# Nanobody replacements at the interface with a DUF1904 protein

The target was a bacterial DUF1904 domain-containing protein.

Target sequence: MPHLRFRAVEAHIVESLVPTLLNELSSLLSTARNAFTFELINTQYFAEGGVYPMVEVLWFGREQQTQDQIAQVITDQIRQLLGADSHLAVVFIPLQRTAYYLDGQHF

Starting nanobody binder, numbered sequentially along the chain: QVQLVESGGGSVQPGESLRLSCQASGRLSDLNNVAWYRQAPGKQRELVARILSSGRAFYGDSAWGRFTISRDNTRNTVYLQMTSLNVEDTAVYYCNGKQVDVDYFGEPKEYWGRGTQVTVSS

In silico complex, binder last:
């Protein structure tokens, strides 16, 4: 179920991230690989000081340590492609199981 | 079903080292991740270290810089190398393994070892 939404990142960067993110995040979360989705959201930005990548993680939430570890994986992998000093944000959006329906049935 | 068996615990003096082992009864590669936890008397169980199938490791605050987690899939064993031990490291150390459930509605399967005692005293 984790859904990752990328903003302010080029498509080829997301394509490069998917295999390695899928491997490590499915290992960390012990979640089936086919439960993950990766989306690129194209938007216009009206920001002073530039734009940096943002990754939104929609998930059922777990303990803080696991959340910190996911953020570390995503940050490290993006920095491997964009540079060790790259700025980026990772934002977690916890969902309730009973608010998520798959084929008409909630979790 | 996977069994996890810890070994390598014992009594040591402050500043000494120990290496803990966690041997899996099945293939270690079938586990999504393996972790070491510890629990001291009167305290909650805390994460010491976690290792992913990729070999990426995470460390709890108490272990950072002093402990190293590693895995050997050919021996089906995960190790915790502990150095610069102090009395606050006295605890029962538990091996934990998680395995993915193939069903979207299922929770991961979770396995715990029985624990191995580490005692640090002068």

All structures and binding outcomes described here were predicted, not measured.

## The CDR2 and CDR3 contact surfaces

Ser53Thr/Tyr104His appeared to improve predicted binding over the starting design and became the running best. In the binder's CDR2, Thr53 retained the hydroxyl group of serine and its hydrogen bonding to target Ser27. In CDR3, Tyr104 had packed against target Asn34, Ala35 and Leu102, whereas His104 made no persistent contact. These contacts did not explain the gain, and neither replacement could be credited alone.

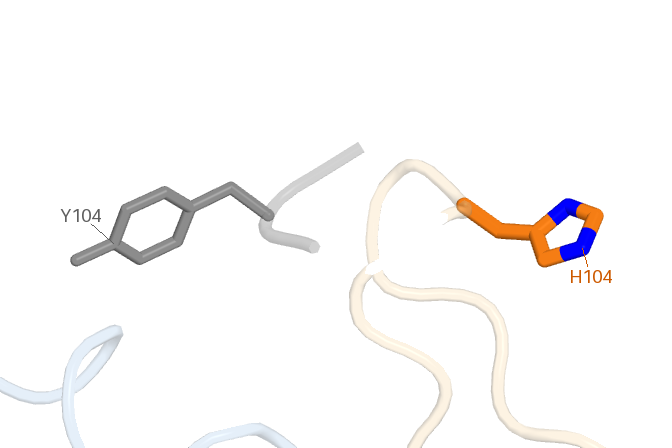
Tyr104His, with the old binder laid onto the new pose and no target residue near enough to draw; close-ups show old side chains in gray, new ones in orange and target residues in blue. Dashes in these pictures mark polar contacts in a single prediction; some don't hold up in repeat predictions, and the text doesn't count them.

For the Phe58Leu/Val102Phe mutant, the modelled interface bound worse than that of the running best, and the pair was dropped. In CDR2, Leu58 lay against target Leu28, Gln69 and Val73, as phenylalanine had. In CDR3, Phe102 only grazed target Ala32, where valine had made no stable contact. Binder Arg50 and Thr53 gained some packing, but Ser54 lost its packing on target Glu24, and Arg56 on Val73. A smaller side chain at 58 may have supported these neighbours less well, although Phe102 could also have contributed.

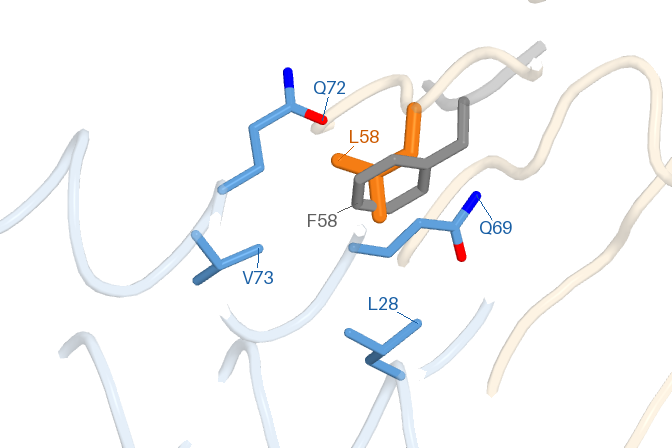
Phe58Leu with target Leu28, Gln69, Gln72 and Val73.

Leu52Phe/Phe58Lys/Glu107Ile, compared with the running best, was predicted to reduce affinity greatly and was discarded. No reliable pose emerged, so the new contacts were unknown. Previously, CDR2 Leu52 had rested on target Ser27 and Leu28, Phe58 on Leu28, Gln69 and Val73, and CDR3 Glu107 had only brushed Arg97. Added bulk at 52 or a charge at 58 could have disrupted this largely nonpolar packing, but the effects were not separable.

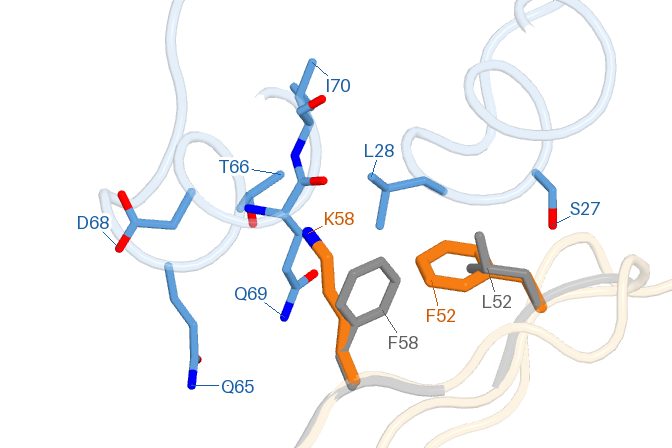
Leu52Phe/Phe58Lys laid onto the earlier design's pose, with target residues including Ser27, Leu28 and Gln69.

## The surface around target Leu28 and Gln69

Relative to the running best, Leu52His probably bound far worse in the model and was not kept. His52 hydrogen-bonded to target Ser27 and packed against it, but lost leucine's contact with Leu28. The pose shifted: binder Tyr37 and Arg50 reached target Glu63 and Thr66, respectively, while CDR1 Asn32 lost its backbone hydrogen bond to Ser27 and its packing on Ser27 and Ser30. This suggested that an aliphatic side chain against Leu28 helped seat the binder in a way a polar ring could not.

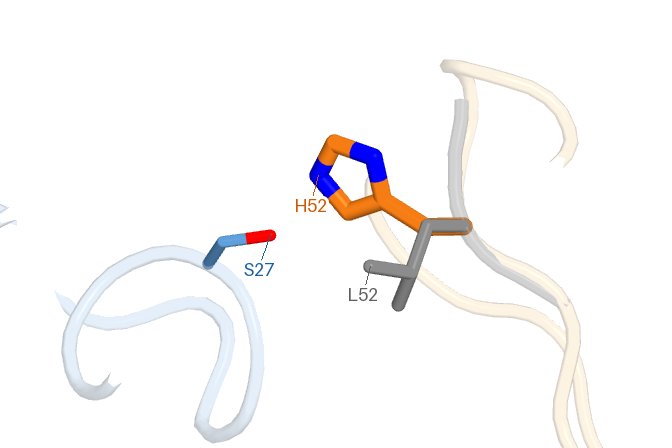
Leu52His with target Ser27, the old binder laid onto the new pose.

With Arg50Leu on the binder, predicted affinity increased, and this mutant became the running best. Both side chains at this CDR2 position made only glancing contact with target Leu28 and Gln69, and binder Phe58 ceased to pack on Leu28. No added contact accounted for the gain. Possibly leucine avoided the cost of partly burying a charge that had no acidic partner.

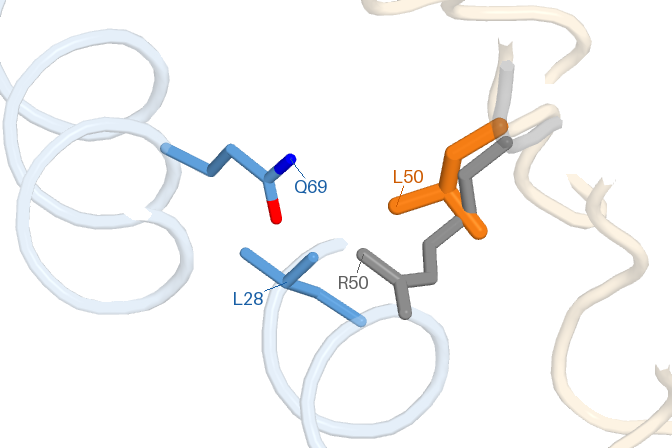
Arg50Leu with target Leu28 and Gln69.

One would expect the Phe58Ile/Phe105Leu mutant to bind much more weakly than the running best, and it was set aside. Phe58 had covered target Gln69 and Gln72, whereas Ile58 reached only Gln69. In CDR3, Phe105 had packed against target Phe107, but Leu105 found no lasting partner. New packing of binder Thr53 on target Ser27 evidently did not compensate. Each replacement removed an aromatic surface, so either could have caused the loss.

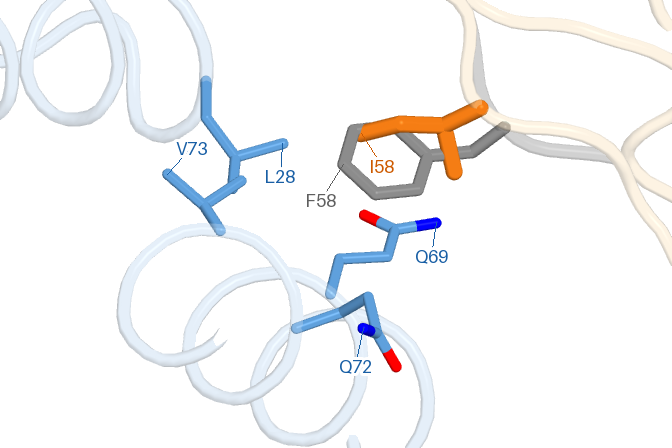
Phe58Ile with target Leu28, Gln69, Gln72 and Val73.

Asn32Ser/Leu52Tyr appeared to impair predicted binding severely and was rejected. The complex could not be modelled with confidence. In the running best, binder Asn32 had hydrogen-bonded to target Ser26 and Ser27 and packed on Ser27 and Ser30, while Leu52 lay against Glu24, Ser27 and Leu28. Tyrosine was the third ring at 52 to accompany a large loss, consistent with a site suited to leucine's shape, although this mutant did not isolate it.

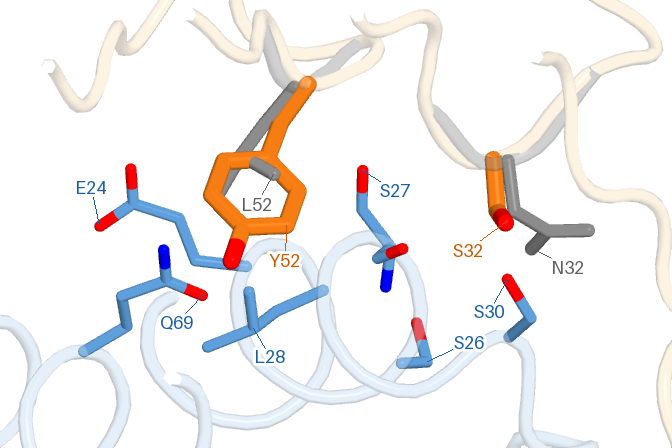
Asn32Ser/Leu52Tyr laid onto the earlier design's pose, with target residues including Glu24, Ser26, Ser27, Leu28 and Ser30.

For Leu50Gln/Phe58Leu, the computed interface bound far worse, leaving the running best unchanged. Gln50, like leucine, only skimmed target Leu28 and Gln69. Leu58 kept Gln69 and picked up Leu28 but lost Gln72, while binder Thr53 and Lys98 gained packing on target Ser27 and Ser30, respectively. These modest changes did not explain the size of the loss. Restoring polarity at 50 and removing the ring at 58 were both plausible causes.

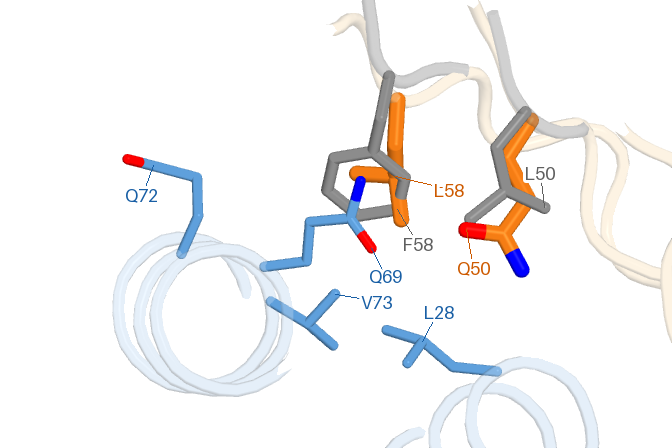
Leu50Gln/Phe58Leu with target Leu28, Gln69, Gln72 and Val73.

## The acidic patch and the Ser27 to Ala35 stretch

Arg56Ser was predicted to reduce affinity relative to the running best and was not carried forward. Arg56, in CDR2, had formed salt bridges with target Glu24 and Asp76 and packed against Glu24 and Val73. Ser56 offered only a hydrogen bond to Glu24, and binder Ser54 also lost its packing on that residue. The acidic patch seemed to favor a long, positively charged side chain able to span it.

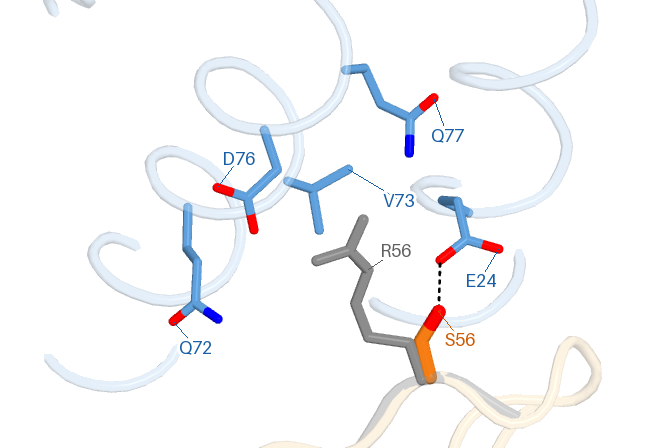
Arg56Ser with target Glu24, Gln72, Val73, Asp76 and Gln77.

Relative to the running best, Asn32Ser/Val100Ala/His104Pro probably bound better in the model, and all three replacements were carried forward. Binder Ser32 gave up asparagine's hydrogen bond to the backbone of target Ser26, kept the Ser27 and Ser30 contacts, and added a hydrogen bond to Ser30. In CDR3, Ala100 still packed on target Ser30 and Thr31 but no longer reached Ala32. Pro104 settled against target Asn34 and Ala35, which histidine had not engaged. Proline may also have stiffened the loop, but its contribution was not isolated. The result further implicated Tyr52, rather than Ser32, in the earlier loss with that pair.

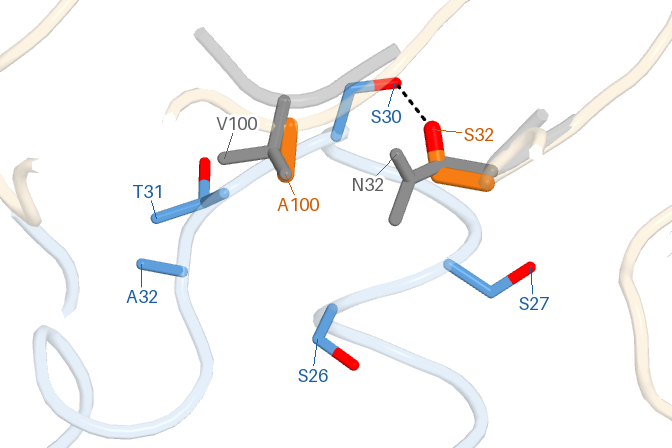
Asn32Ser/Val100Ala with target Ser26, Ser27, Ser30, Thr31 and Ala32.

With Thr53Gln on the binder, predicted affinity roughly matched the running best, which was retained. Gln53 kept the backbone hydrogen bond to target Ser27 but not the one made by the threonine side chain, and binder Ser32 lost its bond to target Ser30. The backbone interaction, which needs no particular side chain, seemed sufficient at 53.

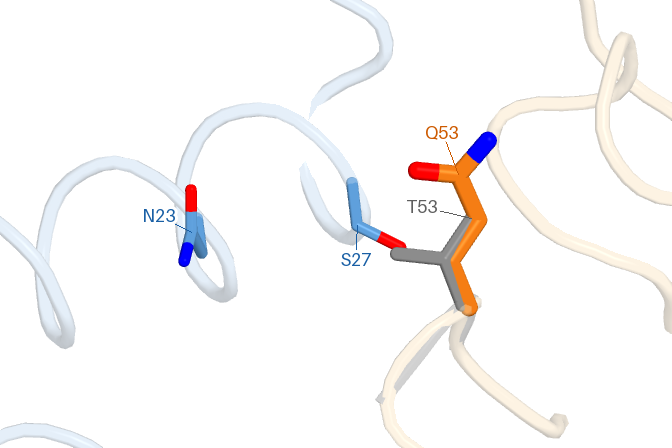
Thr53Gln with target Asn23 and Ser27.

## CDR3 and the margins of the interface

One would expect Pro108Ile to bind about as tightly as the running best, and it was not adopted. In CDR3, Ile108 packed on target Ser30, as proline had. Binder Pro104 lost contact with target Asn34 and Ala35, and the salt bridge from binder Glu107 to target Arg97 disappeared. Their loss at little apparent cost suggested that these interactions were secondary.

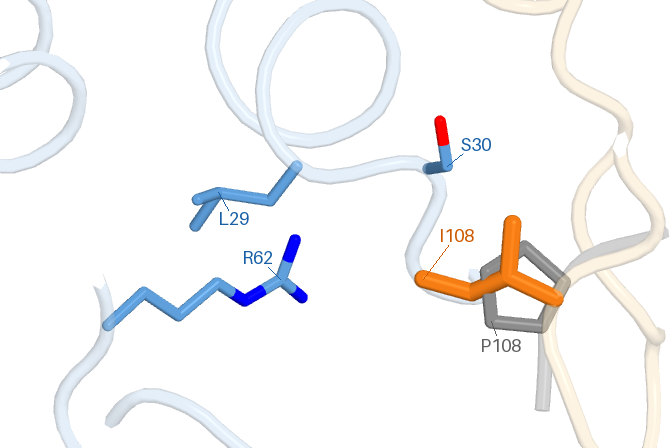
Pro108Ile with target Leu29, Ser30 and Arg62.

Phe105His appeared to have little effect on predicted binding, so phenylalanine stayed. Phe105 had packed on target Met1, Leu102 and Phe107. His105 kept the contacts with Leu102 and Phe107, while binder Pro104 lost its contact with target Asn34. A smaller, more polar ring apparently covered this nonpolar patch adequately.

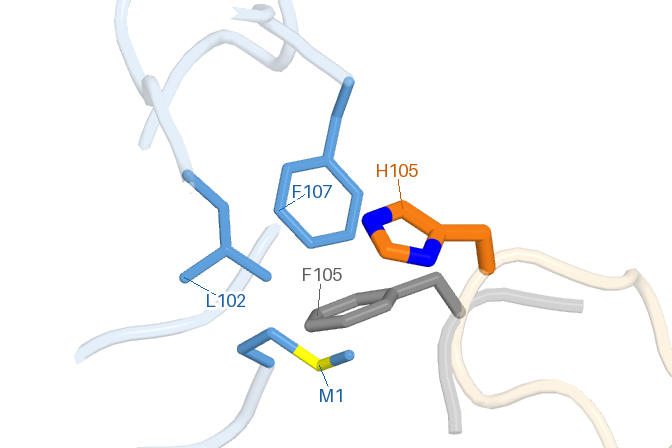
Phe105His with target Met1, Leu102 and Phe107.

For Thr53Val/Glu107Asp/Pro108Ala, the modelled interface bound much as before, and the running best stood. Val53 retained the backbone hydrogen bond to target Ser27 and exchanged the hydroxyl's bond for packing. Asp107 preserved the salt bridge with target Arg97. Ala108 made only faint contact with target Ser30, to which binder Ser32 no longer hydrogen-bonded. Unless opposing effects cancelled, all three positions tolerated these changes.

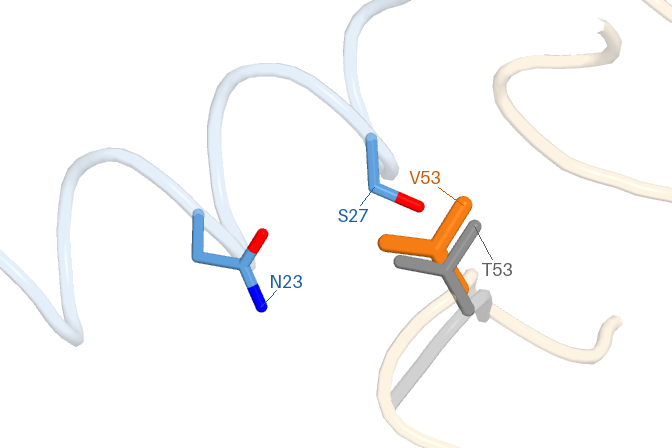
Thr53Val with target Asn23 and Ser27.

Phe105Arg was predicted to leave affinity about level with the running best and was not taken up. Arg105 still packed on target Phe107, and replaced phenylalanine's packing on Met1 and Leu102 with hydrogen bonds to the backbone of target Leu102 and Gln105. Like histidine, arginine has a flat group that can lie against an aromatic ring, which may explain why both were tolerated.

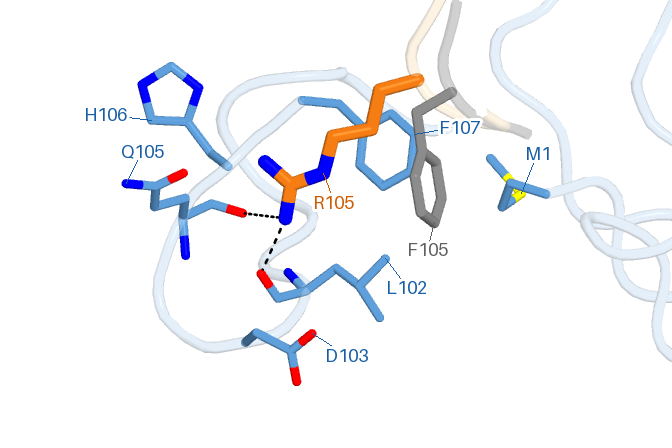
Phe105Arg with target residues including Met1, Leu102, Gln105 and Phe107.

Relative to the running best, Glu107Asp alone probably bound about the same in the model, and glutamate was kept. Here the shorter Asp107 made no consistent target contact, losing the salt bridge with Arg97. This ion pair seemed to contribute little, as is common where water competes for the charges.

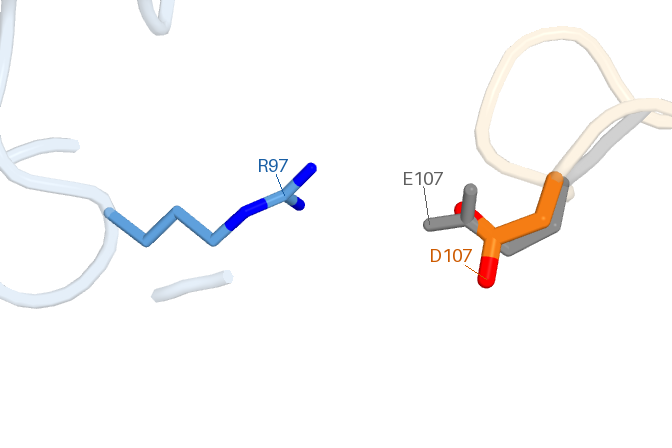
Glu107Asp with target Arg97.

## CDR1 and CDR2 against the target helices

With the reversion Ser32Asn on the binder, predicted affinity approximately matched the running best, and serine remained. Asn32 regained the hydrogen bond to the backbone of target Ser26 and lost serine's bond to Ser30. The backbone bond to Ser27 and packing on Ser27 and Ser30 persisted. The earlier gain from Asn32Ser/Val100Ala/His104Pro therefore probably arose from one or both CDR3 replacements.

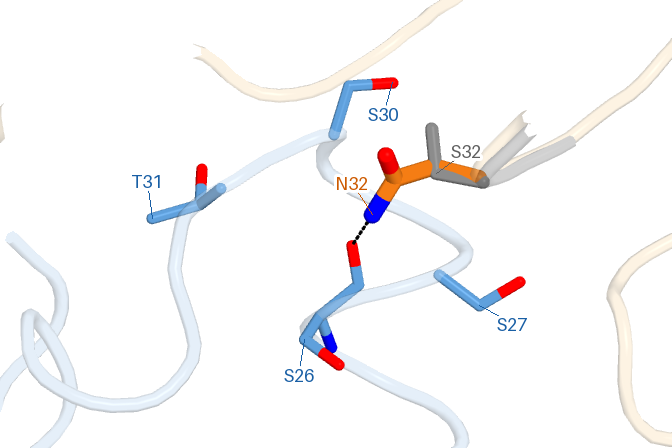
Ser32Asn with target Ser26, Ser27, Ser30 and Thr31.

One would expect Phe58Asp to bind far more weakly than the running best, and it was discarded. Asp58 only grazed target Gln69, where phenylalanine had packed on Gln69 and Gln72. The disruption spread along CDR2: Thr53 lost its side-chain hydrogen bond to target Ser27, Ser54 its packing on Glu24, and Arg56 its salt bridge with Glu24. Together with the other replacements at 58, this suggested that the ring both covered the target helix and supported neighbouring contacts. A negative charge near the acidic patch may have added to the penalty.

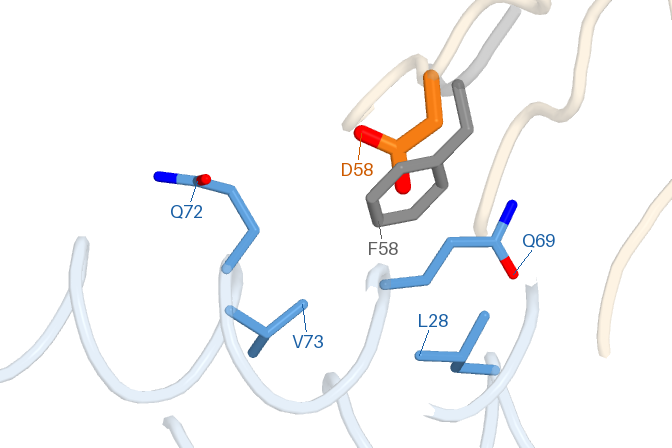
Phe58Asp with target Leu28, Gln69, Gln72 and Val73.

## The overall interface

The best design carried Asn32Ser/Arg50Leu/Ser53Thr/Val100Ala/Tyr104Pro. It was predicted to bind far better than the starting nanobody, with a confidently modelled interface.

Final sequence: QVQLVESGGGSVQPGESLRLSCQASGRLSDLSNVAWYRQAPGKQRELVALILTSGRAFYGDSAWGRFTISRDNTRNTVYLQMTSLNVEDTAVYYCNGKQADVDPFGEPKEYWGRGTQVTVSS

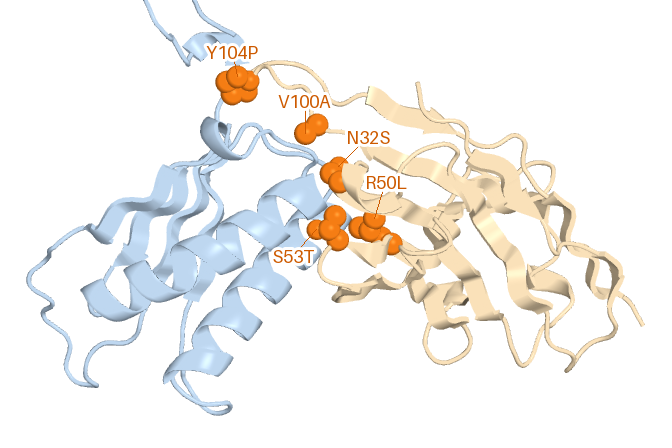
The whole final complex, with the target in pale blue, the binder in pale orange and side chains differing from the start as orange spheres.

The predictions favored a binder anchored by CDR2 across the target's helical surface. They favored leucine at binder position 52 against target Ser27 and Leu28, phenylalanine at 58 over Gln69 and Gln72, and arginine at 56 between Glu24 and Asp76. At 50, nonpolar leucine was preferred to arginine. Binder positions 32 and 53 supplied backbone hydrogen bonds to target Ser27 and allowed some choice of side chain: serine or asparagine at 32, and threonine, glutamine or valine at 53. Binder Asn33 and Ser54, never varied, hydrogen-bonded to the same stretch of the target.

CDR3 was more permissive. Alanine at 100 and proline at 104 were favored as a pair, position 105 accepted phenylalanine, histidine or arginine against target Phe107, and 107 and 108 tolerated modest changes.

The predictions argued against rings at 52, smaller or charged side chains at 58, and trading the long, basic side chain at 56 for a short, neutral one. Histidine at 52, aspartate at 58 and serine at 56 were each unfavorable alone, whereas the other evidence came from combined replacements. New hydrogen bonds did not make up for lost CDR2 packing or charge pairing in any of these models.